# Nanobody mutations against CheW from Leptonema illini

Target, CheW: MNEIQTNLENSEDRQFLVFSAGQETFGIDLLHVREILEPRNMSAVPLTPQFVRGILNLRGEVIPVIDLSQRFWNRPPDSRRRPVIIIIEEQSESGPVALGLYVEGVNEVLTIHPSKIEAAPSFGASVRTDFIEGLAPTIEGHFLIILKLASVLDLNELSEWMVKETENASA

Starting nanobody (both chains are numbered sequentially): EVQLVESGGGVVQPGGSLRLSCVASRITDNIYIMAWYRQTPGNQRDWLATIFNIGLAFYADSVKGRFTVSRDNAKNTVYLQMNSLRPEDTALYYCRDNEGRYWGQGTLVTVSS

However plausible they seem, the structures and binding effects described here are computed predictions, not measurements.

## Variant 1: I33V

What happens when Ile33, in the nanobody's CDR1, is shortened to valine?

Prediction: I33V is predicted to bind much worse than the starting design. Ile33 rests against CheW Val33 and Arg34, whereas the variant finds no reliable binding position. Valine is also hydrophobic and branched, but with its present neighbours it may be too short to fill the space.

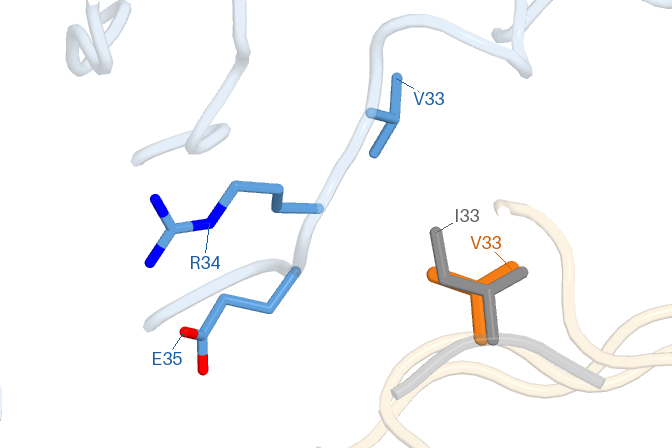
I33V beside CheW Val33, Arg34 and Glu35, with the old side chain in gray, the new one in orange and target residues in blue. The close-ups each come from a single predicted structure, whose polar contacts are dashed; some don't hold up in repeat predictions, and the text doesn't count them.

## Variant 2: Y32V+F58L

How does the nanobody fare with aliphatic side chains replacing CDR1 Tyr32 and CDR2 Phe58?

Prediction: Y32V+F58L is a far poorer predicted binder than the start. Tyr32 touches CheW Arg34 and Glu35 and hydrogen-bonds to Arg59, while Phe58 lies along the target from Val106 to Val109. With both rings gone, the placement is uncertain. Leucine may cover that stretch less well than a flat ring, but the two mutations cannot be judged separately.

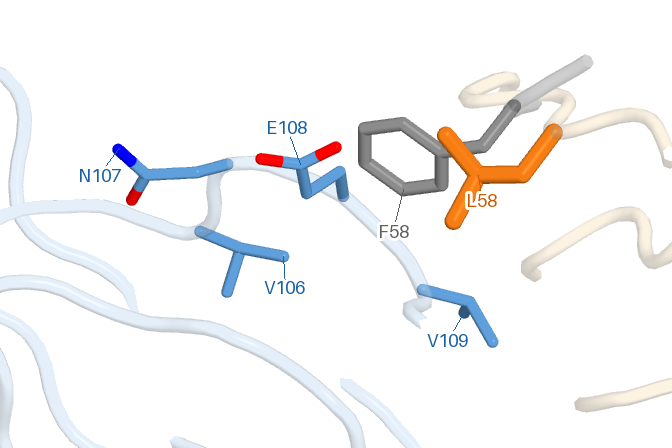
F58L with CheW Val106, Asn107, Glu108 and Val109.

## Variant 3: N53H+I54F

What is the effect of putting rings at two adjacent CDR2 positions?

Prediction: N53H+I54F underperforms the start by a wide margin in silico. Both original residues engage CheW Ile36, Asn53 through a hydrogen bond to its backbone and Ile54 through nonpolar contact. No dependable complex emerges for the variant. Histidine could disturb the bond's geometry, phenylalanine could be too bulky, or both.

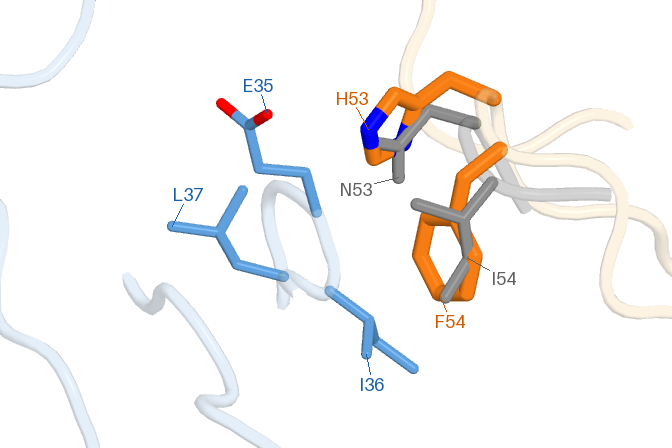
N53H+I54F, overlaid on the earlier design's pose, near CheW Glu35, Ile36 and Leu37.

## Variant 4: F52W

How does tryptophan compare with phenylalanine at CDR2 position 52?

Prediction: F52W is expected to reduce affinity sharply. Phe52 sits in a hydrophobic patch formed by CheW Leu17, Leu30, Ile36 and Val109, and the tryptophan variant has no convincing docked position. The patch probably suits a single nonpolar ring better than the larger indole with its polar NH.

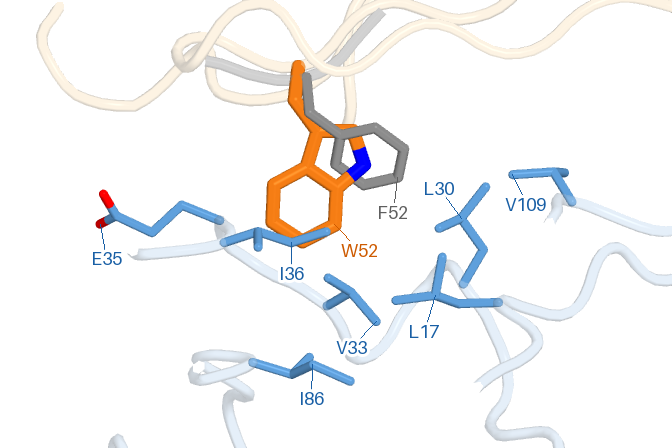
F52W, overlaid on the earlier design's pose, among CheW residues including Leu17, Leu30, Ile36 and Val109.

## Variant 5: N98P

What does proline do in place of CDR3 Asn98?

Prediction: The variant is predicted to bind far worse than the start. Asn98 touches CheW Leu30 and hydrogen-bonds to the backbone of Leu30 and Val33. Proline has no amide side chain to make these bonds and also constrains the loop, either of which could explain why the variant cannot be placed with confidence.

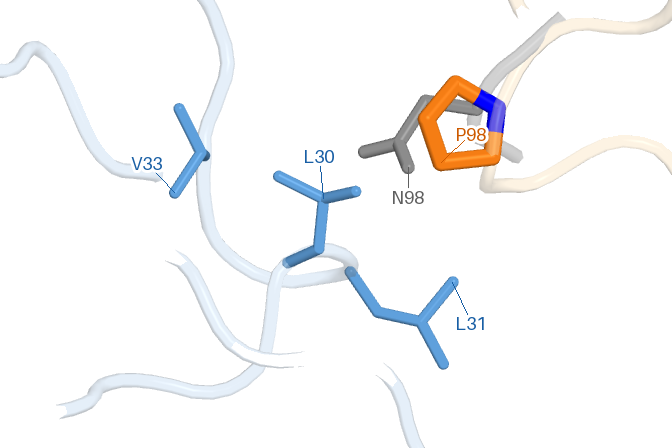
N98P next to CheW Leu30, Leu31 and Val33.

## Variant 6: L56W+N98L

What follows from combining tryptophan at CDR2 position 56 with leucine at CDR3 position 98?

Prediction: L56W+N98L is a much poorer predicted binder. Leu56 originally leans on CheW Val106, but the variant's interface is too uncertain to describe. Leucine, like proline, cannot reproduce the side-chain hydrogen bonds of Asn98, which suggests a shared cause. The bulk of Trp56 may also contribute.

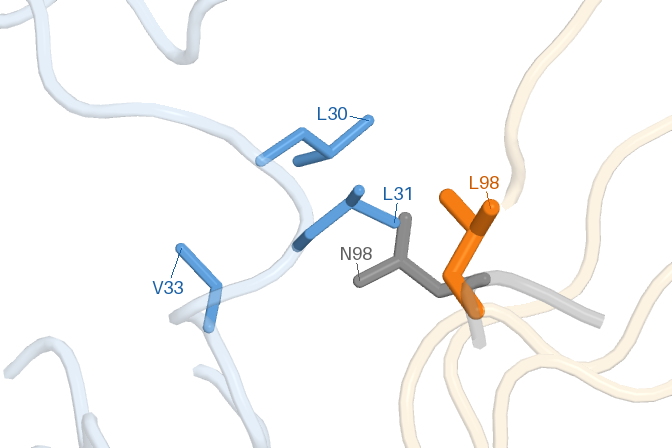
N98L next to CheW Leu30, Leu31 and Val33.

## Variant 7: L56M

How does methionine serve at CDR2 position 56?

Prediction: L56M outperforms the starting design in silico. Met56 touches CheW Val106 just as leucine does, and the nanobody shifts on the target. An unbranched, flexible side chain may settle more easily against the valine, although the contacts alone do not explain the gain. L56M is carried forward as the best design so far.

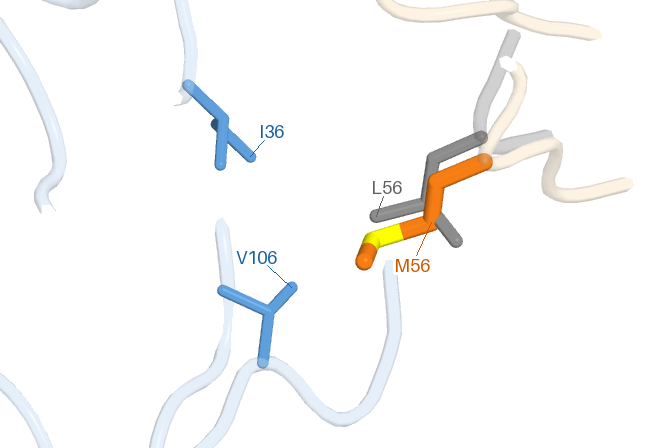
L56M near CheW Ile36 and Val106.

## Variant 8: I33V

With Met56 in place, what does valine do at CDR1 position 33?

Prediction: I33V is expected to reduce affinity greatly relative to the L56M design. Where isoleucine sits firmly against CheW Val33 and Arg34, valine only grazes them and Glu35. Nanobody Thr50 gains contact with target Leu30, but Phe52 loses target Val109 and Asn98 loses its bond to the target's Val33 backbone. In this setting, the shorter side chain seems to unsettle other parts of the interface.

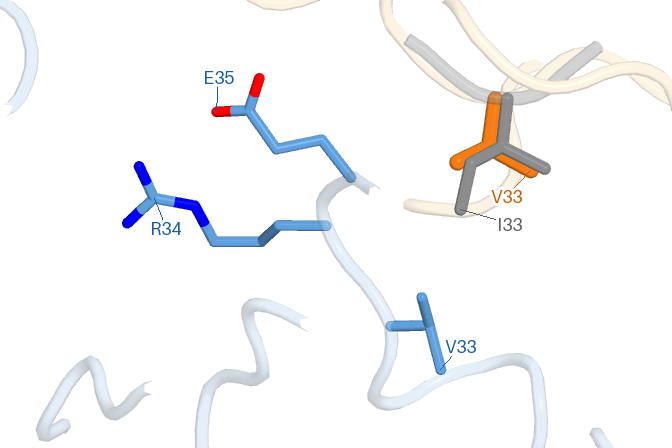
I33V beside CheW Val33, Arg34 and Glu35.

## Variant 9: T28D

What comes of adding a negative charge at CDR1 position 28?

Prediction: T28D is predicted to bind about as well as the best design so far. Neither threonine nor aspartate makes lasting contact with CheW, so the charge presumably has little to act on. The mutation is not kept.

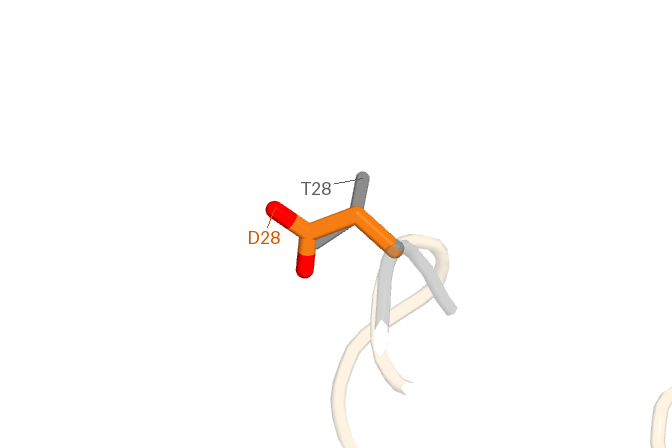
T28D, with no target residue close enough to be drawn.

## Variant 10: I54L

How does the nanobody respond when CDR2 Ile54 becomes its isomer, leucine?

Prediction: I54L strongly underperforms the L56M design in silico. Leucine keeps the contact with CheW Ile36 and also reaches Leu37, but nanobody Met56 comes away from target Val106. Moving the branch point probably alters how CDR2 sits, and the added contact does not appear to compensate.

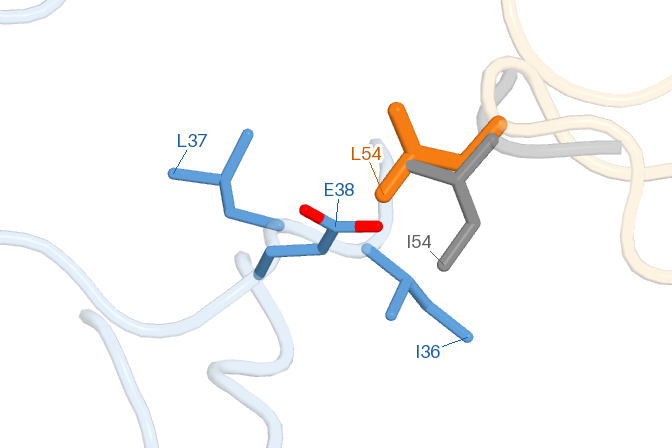
I54L with CheW Ile36, Leu37 and Glu38.

## Variant 11: I33V+M56I

What results from pairing valine at CDR1 position 33 with isoleucine at CDR2 position 56?

Prediction: The pair is predicted to bind much worse than the best design so far. The mutations replace the side chains that meet CheW Val33, Arg34 and Val106, and no trustworthy pose results. Since I33V alone is already very costly in this background, little can be concluded about Ile56.

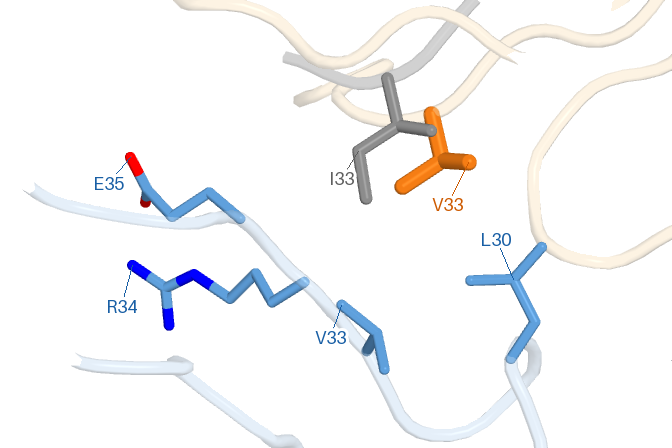
I33V among CheW Leu30, Val33, Arg34 and Glu35.

## Variant 12: I33R

How does a long, positively charged side chain behave at CDR1 position 33?

Prediction: I33R is a poorer predicted binder than the L56M design. Arginine trades isoleucine's nonpolar contacts with CheW Val33 and Arg34 for contact with Leu30 and hydrogen bonds to the backbone of Leu30 and Val33. Nanobody Tyr32 picks up target Arg34, and Phe58 picks up Leu17. Phe52, however, moves to target Val33 and leaves Leu17, Leu30 and Val109. Displacing this ring from its hydrophobic patch likely costs more than the new bonds return.

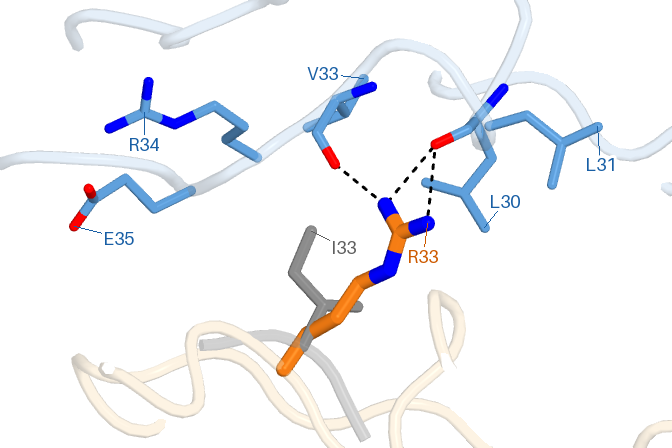
I33R with CheW Leu30, Leu31, Val33, Arg34 and Glu35.

## Variant 13: Y32G+E99R

What happens when CDR1 Tyr32 becomes glycine and CDR3 Glu99 becomes arginine?

Prediction: Y32G+E99R is expected to enhance affinity. Gly32 gives up tyrosine's contact with CheW Glu35 and its hydrogen bond to Arg59, and only brushes Arg34. Glu99 hardly reaches target Leu31 and Arg34, whereas Arg99 lies against Arg34 despite their like charges.

These contacts do not readily explain the gain. Glycine may give CDR1 room to adjust, and arginine may better suit CheW Glu89, which lies near Glu99 in the starting design, but neither mutation is tested alone. Both join L56M in the best design so far.

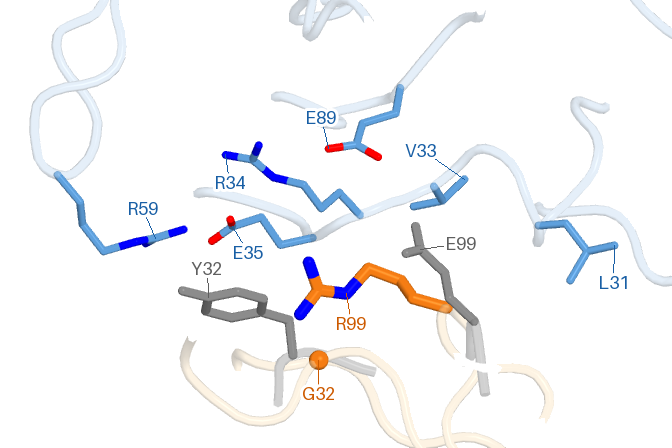
Y32G+E99R with CheW residues including Arg34, Glu35, Arg59 and Glu89.

## Variant 14: F58Y

What is the effect of adding a hydroxyl to the ring of CDR2 Phe58?

Prediction: F58Y is predicted to bind far worse than the best design so far. Tyrosine retains CheW Asn107, Glu108 and Val109 but loses Val106. The nanobody shifts, and its Phe52 parts from target Leu30. The polar hydroxyl may be hard to accommodate without moving the ring.

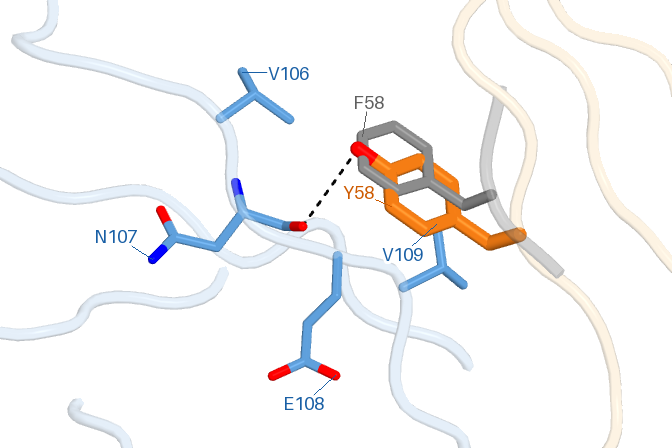
F58Y along CheW Val106, Asn107, Glu108 and Val109.

## Variant 15: I33V

In the design carrying Gly32, Met56 and Arg99, how does valine fare at position 33?

Prediction: Here I33V is a better predicted binder than the design it is made from. Valine keeps the contact with CheW Val33 and lets go of Arg34, while nanobody Asn30 gains a hydrogen bond to target Glu35 and a contact with Arg59.

The same mutation is very costly alongside Tyr32 and Glu99, so its effect depends on context. Perhaps the adjacent glycine lets CDR1 rearrange around the smaller side chain, though a role for Arg99 cannot be excluded. I33V is carried forward.

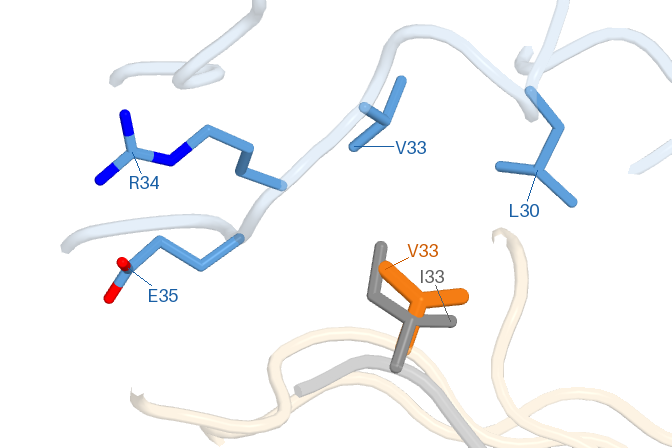
I33V among CheW Leu30, Val33, Arg34 and Glu35.

## Variant 16: F58Y

With valine now at position 33, what does tyrosine do at CDR2 position 58?

Prediction: F58Y underperforms the best design so far in silico. The ring holds on to CheW Glu108 and Val109 but loses Val106 and Asn107. Nanobody Asp29 gains contact with target Arg59, and nanobody Val33 meets target Arg34, forming a backbone hydrogen bond. Meanwhile, Asn30 loses target Glu35 and Arg59, and framework Tyr37 loses its bond to target Gln15. Both tyrosine variants leave CheW Val106, suggesting that the plain ring fits this stretch better.

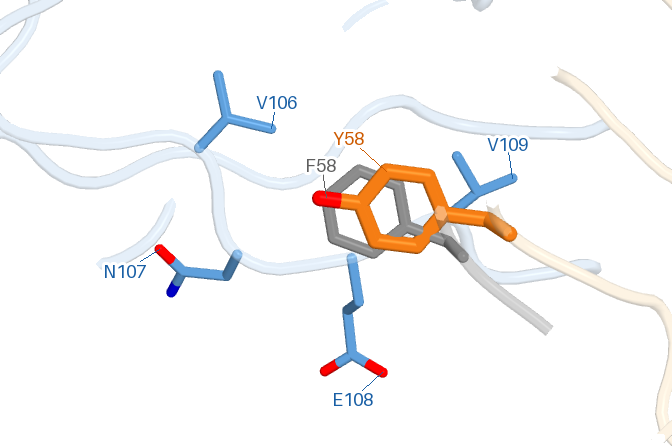
F58Y along CheW Val106, Asn107, Glu108 and Val109.

## Variant 17: F52W

How does tryptophan at CDR2 position 52 fare alongside the mutations kept so far?

Prediction: F52W is expected to reduce affinity severely. Phe52 still sits among CheW Leu17, Leu30, Ile36 and Val109, and the variant yields no credible binding mode. The same result in two backgrounds suggests that the patch itself is a poor fit for indole.

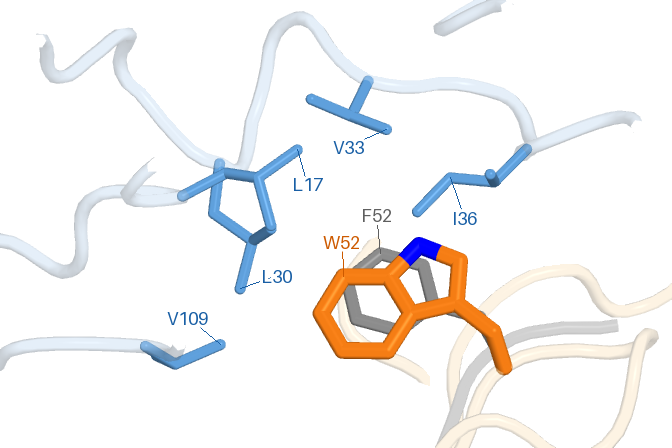
F52W among CheW Leu17, Leu30, Val33, Ile36 and Val109.

## The final design

The best design overall is variant 15, Y32G+I33V+L56M+E99R. It is predicted to bind far better than the start, with a confidently modelled interface.

Final sequence: EVQLVESGGGVVQPGGSLRLSCVASRITDNIGVMAWYRQTPGNQRDWLATIFNIGMAFYADSVKGRFTVSRDNAKNTVYLQMNSLRPEDTALYYCRDNRGRYWGQGTLVTVSS

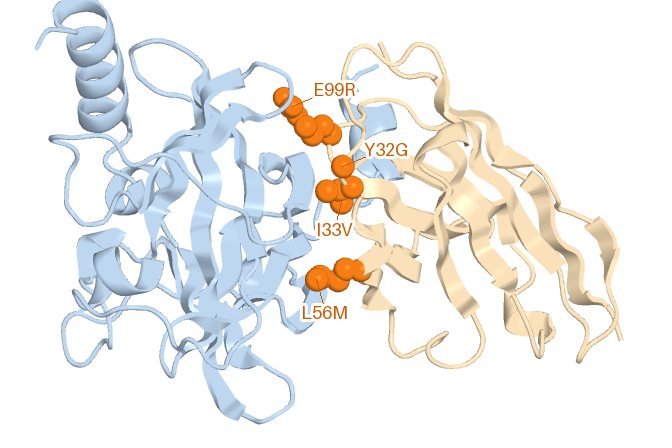
The final complex, with CheW in pale blue, the nanobody in pale orange and the side chains that differ from the start as orange spheres.

## What CheW wants from a binder

The predictions favor a hydrophobic core built on CDR2. Phe52 occupies the patch of CheW Leu17, Leu30, Ile36 and Val109, and Phe58 lies along target Val106 to Val109. Branched Ile54 meets target Ile36, and flexible Met56 meets Val106. From the framework, Trp47 rests on target Gln15 and Val109, and Tyr37 hydrogen-bonds to Gln15.

Around this core, the modelled interface relies on small amides that reach the target's backbone: Asn53 bonds to CheW Ile36, and Asn98 to Leu30 and Val33. Complementary charges complete the final model, with nanobody Asp29 forming a salt bridge to target Arg59 and Arg99 forming one to Glu89. Nanobody Asn30 adds a hydrogen bond to target Glu35.

Position 33 favors a compact hydrophobic side chain against CheW Val33: isoleucine when Tyr32 and Glu99 are present, valine with Gly32 and Arg99. The predictions argue against tryptophan at 52, tyrosine at 58, leucine at 54, arginine at 33 and proline at 98, and against new contacts that come at the cost of unseating the CDR2 core.